# Shaping a nanobody against an XRE family regulator

A phenylalanine sits on a helix of this bacterial XRE family transcriptional regulator, in a site where leucines and isoleucines mix with charged side chains. The binder is a nanobody whose three loops, CDR1 to CDR3, cover that site with help from its framework.

Target sequence: MAMTKAILEKWLVAQKRHRLSDRQVQMARELGLNPDKLGKIDNHRQEVWKTPLPQFIEDIYFKRFKREEPETVKPLKQIMAEMEVKKKQQKAKKEERRKQRALSSGSEE

Starting nanobody: QVQLQESGGGLVQAGGSLRLSCAASGSISDDSLLTWYRQAPGKQREWVATMILFDILQYASSVEGRFTLSRDNAKNTVYLQMNSLKPEDTAVYYCNLRTRSGEYWGQGTQVTVSS

The predicted pose of the binder on its target:
């Protein structure tokens, strides 16, 4: 599933708030976790014997996928940069098609 | 400490349905991972389905569309509804609960699907 800009921004906030590494964010995304709901499990109910949230994400990732590392780790900043490049390319293509249609209509005599 | 008890297994004809239950001895917090595994004789234990944080439902490709996870918080129970059962689904089914403080296993329940 492709990430929207709105979801990306939520992950950026969650990454900072919960002190998650790029690797841990990648794991959380592959698990399907909702970045807005991480606060419920990283809250004042944390007891000293409970695994901290970043480590818990790694533990459940391993339990679910039987691997310690994602196949790729793409930092959120890199995803953001790729989205901006793609947006600029789509704008350029749309403008070029508009010009081509205008030229075709104008030369119809 | 949490104790898990599976139930609902049995013998059923191919194409039939069963509902497995995994009942916990106490309240299960939202920061849990509850997983169904199954193991046929002579085979390795196989992942079937997972409920992550009581929110995200994930299924093995071999059971997706036929098996459904659900929960009843009042009863501290997670269910696995198994429809369109096949002989290949024959196995002992285990529930596993991973919390922030520990990991717990049920005893298993036998599911046998005759052709």
């Amino acid at each position: 599933m492709a990430m929207t800009k709105a979801i990306l921004e939520k992950w950026l906030v969650a990454q900072k708030r919960h002190r998650l590494s790029d690797r841990q964010v990648q794991m959380a995304r592959e698990l399907g976790l909702n970045p807005d709901k991480l606060g419920k499990i990283d809250n004042h109910r944390q007891e000293v014997w409970k695994t901290p949230l970043p480590q818990f994400i790694e533990d459940i990732y391993f339990k679910r996928f039987k691997r310690e590392e994602p196949e790729t780790v793409k930092p959120l900043k890199q995803i953001m940069a790729e989205m901006e490049v793609k947006k600029k390319q789509q704008k350029a293509k749309k403008e070029e098609r508009r010009k081509q249609r205008a030229l075709s209509s104008g030369s119809e005599e | 400490q949490v104790q898990l008890q599976e139930s609902g297994g049995g013998l059923v004809q191919a194409g039939g349905s069963l509902r497995l239950s995994c009942a916990a001895s106490g309240s299960i917090s939202d920061d849990s991972l509850l997983t169904w595994y199954r193991q046929a004789p002579g085979k390795q234990r196989e992942w079937v389905a997972t409920m992550i944080l009581f929110d995200i439902l994930q299924y093995a490709s071999s059971v997706e569309g036929r098996f459904t996870l659900s929960r009843d918080n009042a009863k501290n129970t997670v269910y696995l509804q198994m429809n369109s059962l096949k002989p290949e689904d024959t196995a002992v089914y285990y529930c596993n609960l991973r919390t922030r403080s520990g990991e717990y296993w049920g005893q298993g329940t036998q599911v046998t699907v005759s052709s």

Every structure and outcome here comes from computational prediction, and none from an assay. Residues are numbered sequentially along each chain, without an antibody numbering scheme.

The phenylalanine is target Phe56, and at the start it meets the binder's CDR3. CDR1 touches target Ile41 and Ile60, CDR2 reaches the stretch from target Leu31 to Ile41, and the framework lies against target Lys63 and Arg64. Each candidate is made from the current lead, the best design so far, and compared with it.

## The CDR3 and CDR2 contacts

The first candidate carries Arg98→Met in CDR3, where the arginine rests against target Asp59 and forms a salt bridge with it. The substitution is predicted to strengthen binding, and this candidate becomes the current lead. Methionine still touches target Asp59 and also reaches Ile60 and Lys63. Broader nonpolar packing along the helix probably repays the loss of the charge pair.

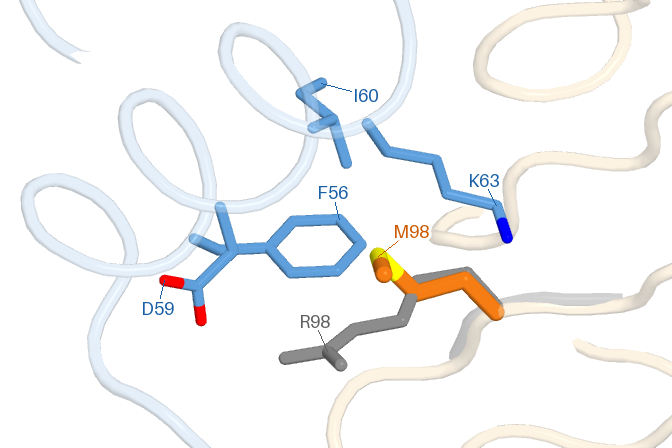
Arg98→Met, with the old side chain in gray, the new one in orange, and target Phe56, Asp59, Ile60 and Lys63 in blue. Dashes in these pictures mark polar contacts in a single prediction; a bond that most other predictions lack is treated as absent in the text.

The next candidate combines Asp55→Glu and Ile56→Tyr in CDR2 with Arg100→Lys in CDR3. Asp55 pairs with target Lys37, and Ile56 covers target Gly32 and Leu33. Arg100 lies against target Lys50 and Phe56 and hydrogen-bonds to the backbone of target Ile41 and Thr51. Together the substitutions are expected to hurt greatly, and they are dropped. No reliable binding geometry emerges. Lysine keeps the charge but lacks arginine's flat array of hydrogen-bond donors, which may matter, although any of the three changes could be responsible.

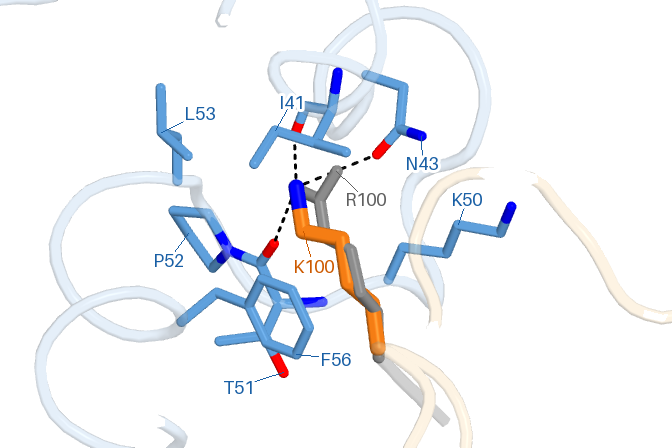
Arg100→Lys among target Ile41, Lys50, Thr51 and Phe56.

Phe54→His and Gln58→Met in CDR2 come together with Met98→Trp. Phe54 has no consistent partner, Gln58 hydrogen-bonds to target Arg64 and the backbone of target Leu31, and Met98 touches target Asp59, Ile60 and Lys63. Predicted binding weakens sharply, so the lead stands. The nanobody cannot be placed with confidence. Lost hydrogen bonds at position 58 and an oversized ring at 98 are both plausible causes, but they cannot be separated here.

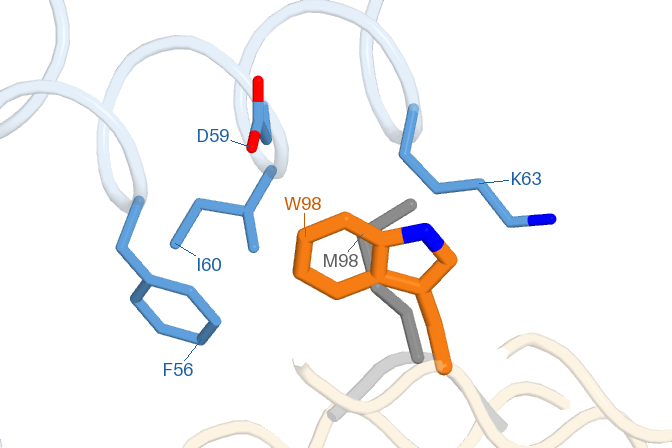
Met98→Trp beside target Phe56, Asp59, Ile60 and Lys63.

Thr50→Tyr changes a CDR2 residue that only grazes target Arg64. This substitution is predicted to weaken binding severely and is not kept. The modelled complex is too uncertain to show new contacts. A large aromatic ring may simply find no room in the space that threonine occupies.

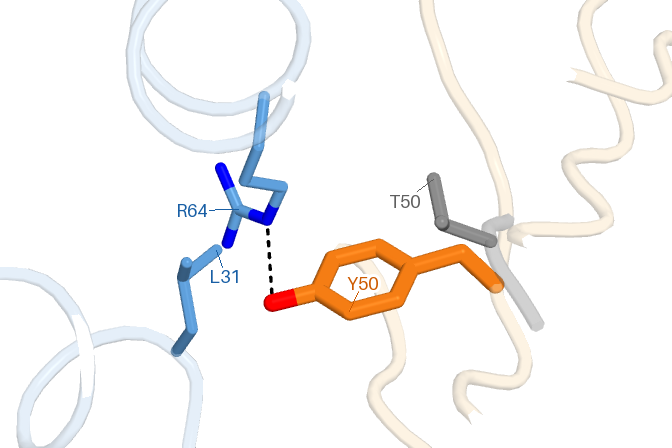
Thr50→Tyr near target Leu31 and Arg64.

Arg100→Tyr replaces, on its own, the arginine that touches target Lys50 and Phe56 and bonds to the backbone at Ile41 and Thr51. A large loss of binding is predicted, and arginine stays. No dependable arrangement is found for the candidate. Tyrosine could in principle pack against a phenylalanine, but its hydroxyl probably cannot replace a guanidinium group as a donor to backbone carbonyls.

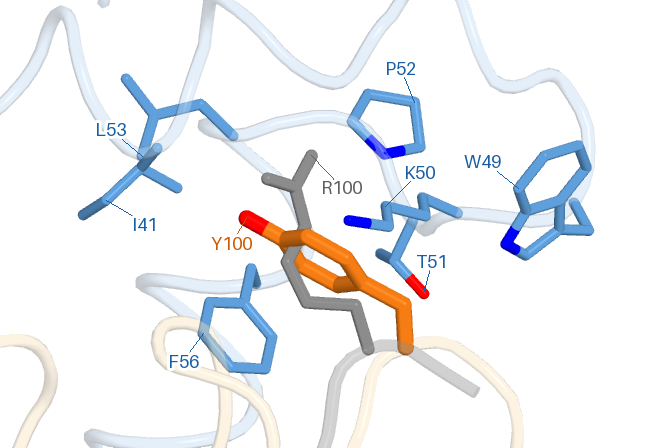
Arg100→Tyr with target Ile41, Trp49, Lys50, Thr51 and Phe56.

## Around target Phe56, Lys63 and Arg64

In the binder's CDR1, Leu33→Ile reshapes a side chain that sits against target Ile60. The change is expected to hurt, and the lead keeps leucine. Isoleucine touches target Phe56 as well as Ile60, and binder Tyr37 gains a hydrogen bond to target Lys63, so the contacts do not explain the result. Branching closer to the backbone may suit this loop less well.

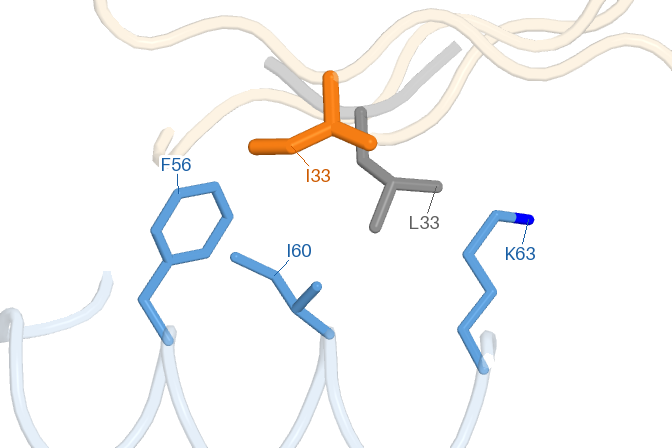
Binder Leu33→Ile next to target Phe56, Ile60 and Lys63.

Asn96→Arg alters a CDR3 residue that hydrogen-bonds to target Lys63. Binding is predicted to be much weaker, and the candidate is set aside. Its position on the target is unresolved, but chemistry offers a likely reason: a compact hydrogen-bond acceptor gives way to a long, positive side chain beside a positive lysine.

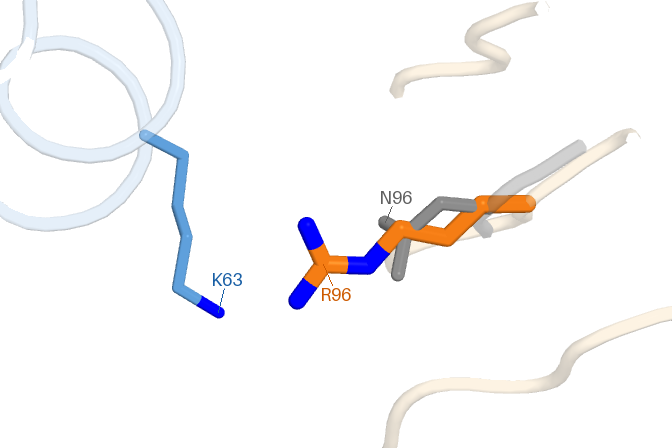
Asn96→Arg and target Lys63.

Glu103→Tyr, also in CDR3, replaces the salt-bridge partner of that same target lysine. It is expected to hurt badly, so glutamate is retained. There is no trustworthy model of the new contacts. The result suggests that target Lys63 favors a nearby negative charge, which a neutral ring cannot supply.

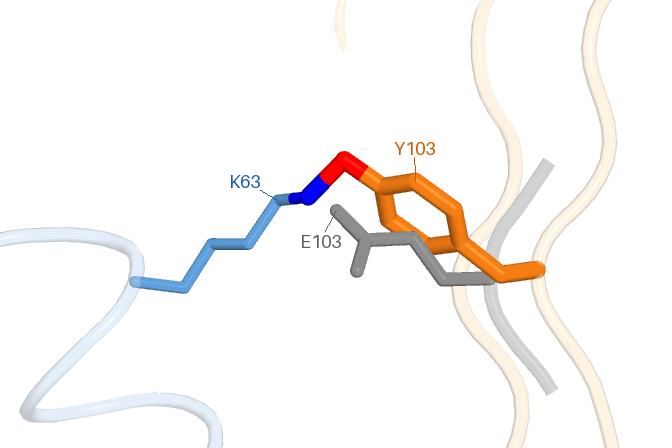
Glu103→Tyr and target Lys63.

Thr99→Val exchanges a hydroxyl for a methyl group on a CDR3 residue that brushes target Phe56. Predicted binding is essentially unchanged, and the lead remains as it is. Valine makes no lasting contact. Elsewhere, binder Asp31 meets target Phe56, binder Leu33 meets target Lys63, and binder Arg100 hydrogen-bonds to target Asn43. Extra contacts in a model need not add up to a better design.

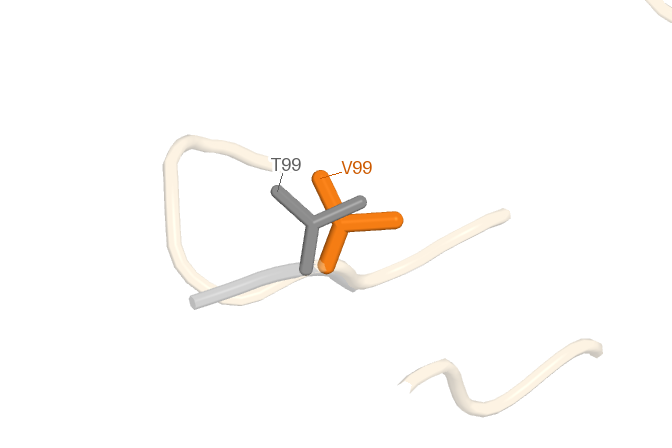
Thr99→Val, with no target residue close enough to be drawn.

Gln58→Asp shortens and charges the CDR2 side chain that bonds to target Arg64 and the backbone of target Leu31. The substitution is predicted to weaken binding and is discarded. Aspartate forms a salt bridge with Arg64 but loses the backbone hydrogen bond. Glutamine's reach, and its ability to donate as well as accept hydrogen bonds, appear to be worth more than a matching charge.

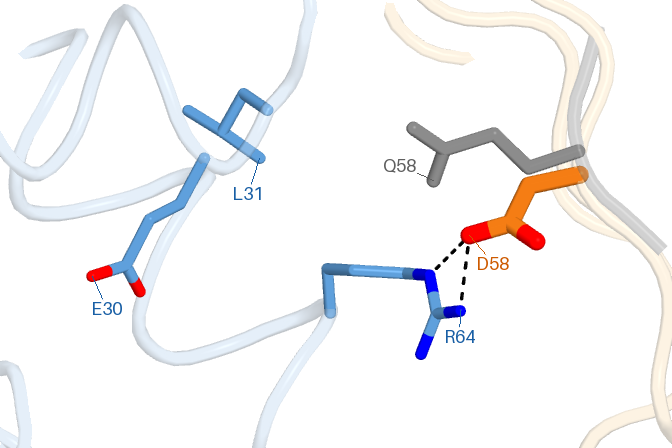
Gln58→Asp near target Glu30, Leu31 and Arg64.

Arg100→Phe puts a nonpolar ring in place of the arginine that spans target Ile41, Lys50, Thr51 and Phe56. The expected harm to binding is large, and the lead is unchanged. The candidate settles into no convincing orientation. As with tyrosine, an aromatic surface seems a poor exchange for arginine's hydrogen bonds to the target backbone.

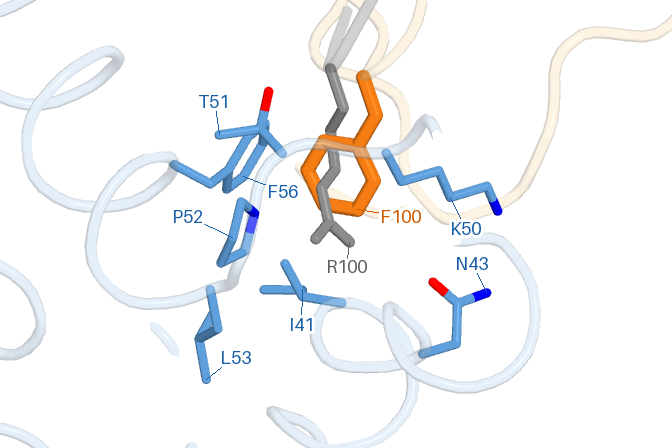
Arg100→Phe among target Ile41, Asn43, Lys50, Thr51 and Phe56.

Another candidate joins Ile52→Phe in CDR2 with Arg100→Leu and Glu103→Pro. Ile52 lightly touches target Leu31, Leu33 and Ile60, Arg100 holds the target backbone at Ile41 and Thr51, and Glu103 pairs with target Lys63. The set is predicted to weaken binding drastically and goes no further. Its contacts cannot be assigned. It removes polar side chains that already appear important individually, and proline may also distort CDR3, but each substitution's share is unknown.

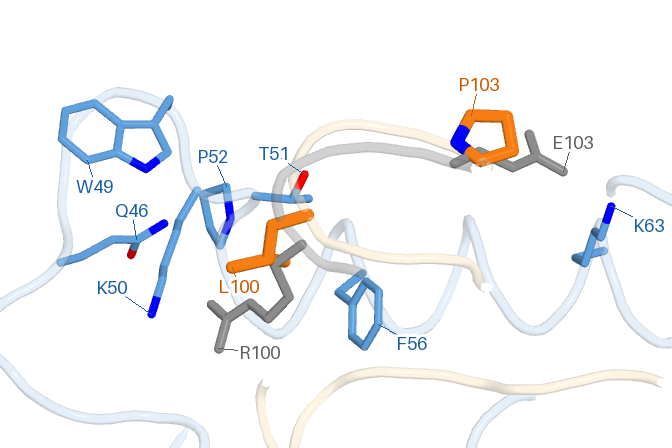
Arg100→Leu and Glu103→Pro, laid onto the earlier design's pose, with target Gln46, Lys50, Thr51, Phe56 and Lys63.

## CDR1, CDR2 and the nonpolar patch

Asp31→Gly removes a CDR1 side chain that leans on target Ile41. This is expected to help, and the candidate becomes the current lead, carrying Gly31 along with Met98. Glycine makes only glancing contact with target Ile41 and Phe56, so added packing is not the explanation. The gain may come from taking a charge away from a nonpolar surface, or from giving the loop more freedom to adjust.

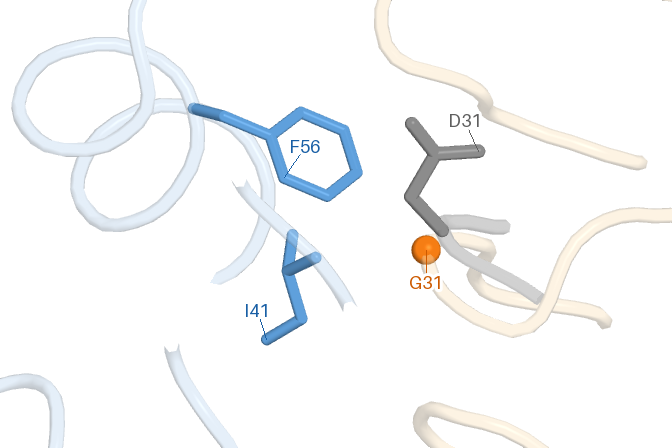
Asp31→Gly beside target Ile41 and Phe56.

Thr50→Ile returns to the CDR2 position at the fringe of target Arg64. The prediction shows no appreciable change in binding, and threonine stays. Isoleucine touches Arg64 just as lightly, while binder Tyr37 loses its packing against target Lys63. Set beside the tyrosine result, this suggests that position 50 tolerates a modest branched side chain but has little room for more.

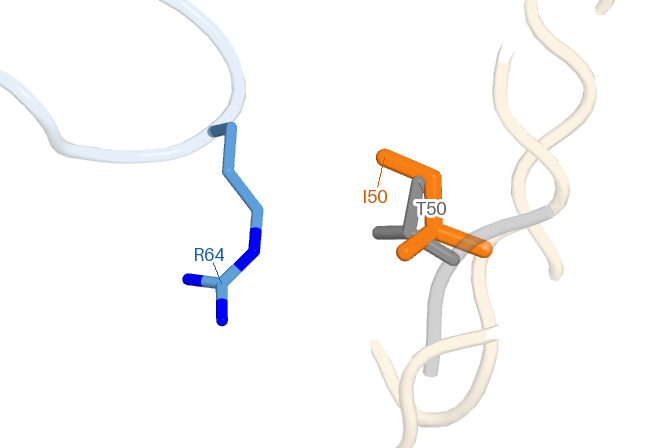
Thr50→Ile and target Arg64.

Asp30→Tyr and Gly31→Pro in CDR1 are combined with Arg100→His. Asp30 skims target Lys40, and Gly31 skims target Ile41 and Phe56. In this lead, Arg100 engages target Gln46 as well as Ile41, Lys50, Thr51 and Phe56. Computed binding falls steeply, and none of the changes is adopted. The complex is too poorly defined to inspect. Histidine's shorter reach would fit the other results at position 100, though a stiffer, bulkier CDR1 could also contribute.

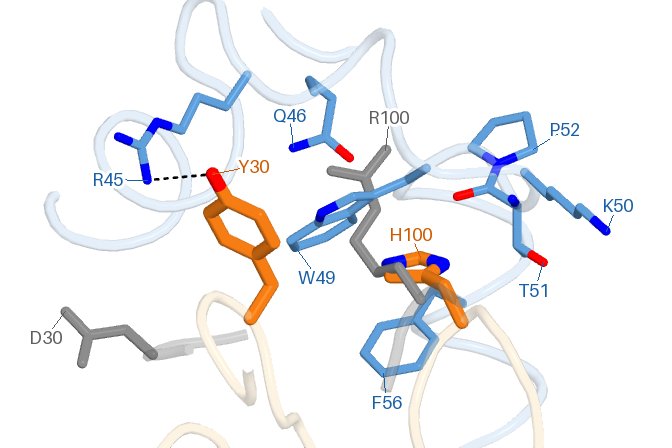
Arg100→His and Asp30→Tyr with target Arg45, Gln46, Lys50, Thr51 and Phe56.

Binder substitutions Leu33→Met, Leu53→Phe and Met98→Tyr bring one change to each loop. Beforehand, position 33 touches target Ile60, position 53 touches target Leu33 and Ile41, and position 98 touches target Asp59, Ile60 and Lys63. The combination is predicted to strengthen binding, and all three pass into the current lead.

Each position keeps its partners and adds others. Met33 extends to target Lys63 and Arg64, Phe53 to target Phe56 and Ile60, and Tyr98 to target Phe56, although binder Tyr37 no longer packs against Lys63. Fuller coverage of the nonpolar patch is the likely benefit, but no single substitution can be credited.

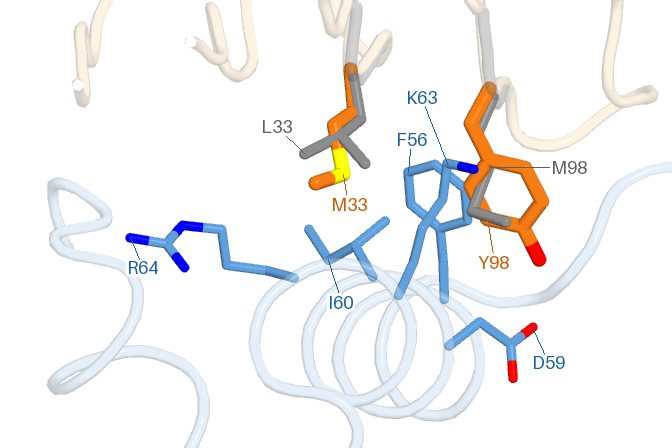
Binder Met98→Tyr and Leu33→Met against target Phe56, Asp59, Ile60, Lys63 and Arg64.

Phe53→Trp enlarges the CDR2 ring that lies on target Leu33, Ile41, Phe56 and Ile60. Weaker binding is predicted, so phenylalanine remains. Tryptophan keeps target Leu33 and Ile41 and gains Leu38, but leaves Phe56 and Ile60. Binder Asp30 and Arg100 gain packing against target Lys40 and Ile41, respectively. The larger ring apparently sits differently, and the contacts it gives up seem more valuable than those gained.

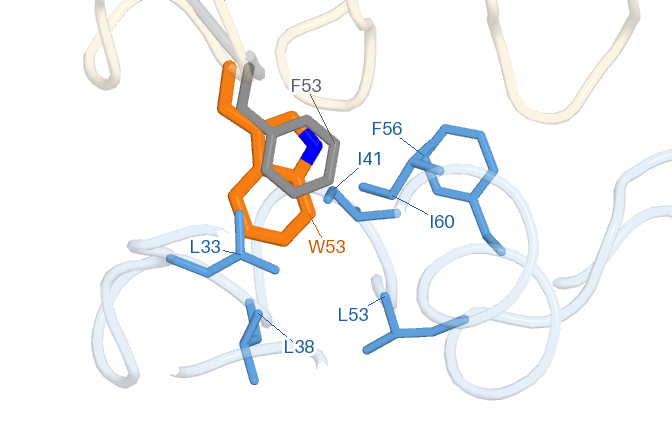
Phe53→Trp among target Leu33, Leu38, Ile41, Phe56 and Ile60.

Met33→Glu places a carboxylate on the CDR1 residue that runs along target Ile60, Lys63 and Arg64. It is expected to hurt severely, and the lead keeps methionine. Glutamate forms salt bridges with Lys63 and Arg64 but no longer covers Ile60. Binder Tyr37 and Asn96 lose their hydrogen bonds to target Lys63, and binder Gln58 loses its bond to the backbone of target Leu31. The new charge probably disrupts an existing polar network while sacrificing nonpolar contact.

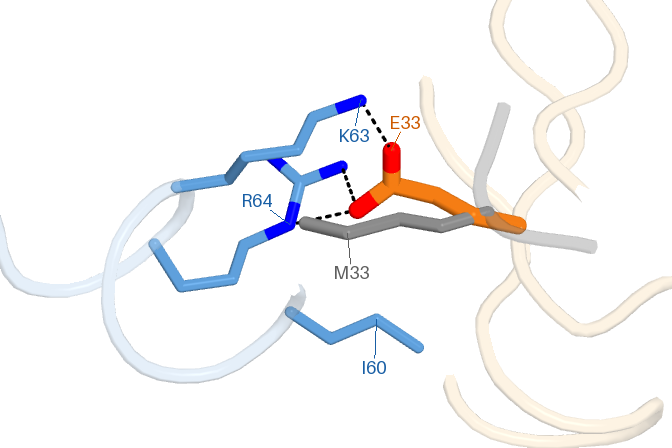
Met33→Glu beside target Ile60, Lys63 and Arg64.

## The interface as a whole

The best design differs from the starting nanobody by Asp31→Gly, Leu33→Met, Leu53→Phe and Arg98→Tyr, the last by way of methionine. It is predicted to bind far more strongly than the start, although confidence in its modelled interface is only moderate.

Final nanobody: QVQLQESGGGLVQAGGSLRLSCAASGSISDGSMLTWYRQAPGKQREWVATMIFFDILQYASSVEGRFTLSRDNAKNTVYLQMNSLKPEDTAVYYCNLYTRSGEYWGQGTQVTVSS

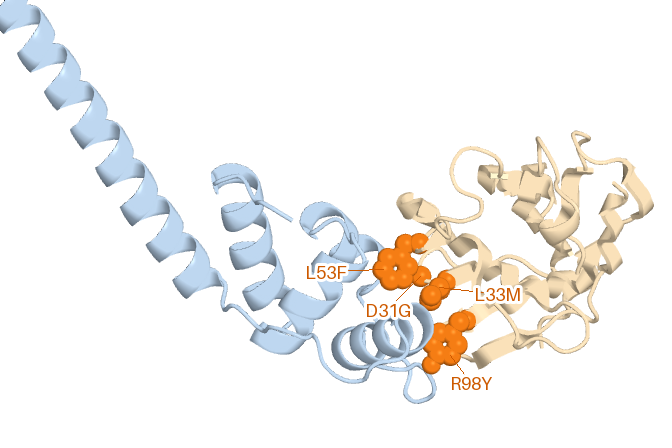
The whole final complex, with the target in pale blue, the binder in pale orange and the side chains that differ from the start as orange spheres.

The predictions favor a binder that covers the nonpolar patch around target Phe56 and Ile60 with uncharged side chains. Flexible Met33 and aromatic Phe53 and Tyr98 do this as a group, and glycine is preferred to aspartate at nearby position 31.

Around that patch, they favor specific polar partners. Binder Arg100 bonds to the target backbone, and every candidate lacking it fares far worse. Asn96 and Glu103 offer target Lys63 an acceptor and a negative charge, joined by a hydrogen bond from Tyr37, while the amide of Gln58 links target Leu31 and Arg64. Binder Trp47, Asp55 and Ile56 complete the modelled interface, though none is tested alone.

The predictions argue against a bulky ring at binder position 50, tryptophan at 53, isoleucine at 33 and a positive charge at 96. They also disfavor glutamate at 33 and aspartate at 58: on this target, a new salt bridge does not appear to repay the packing or backbone hydrogen bonding that it displaces.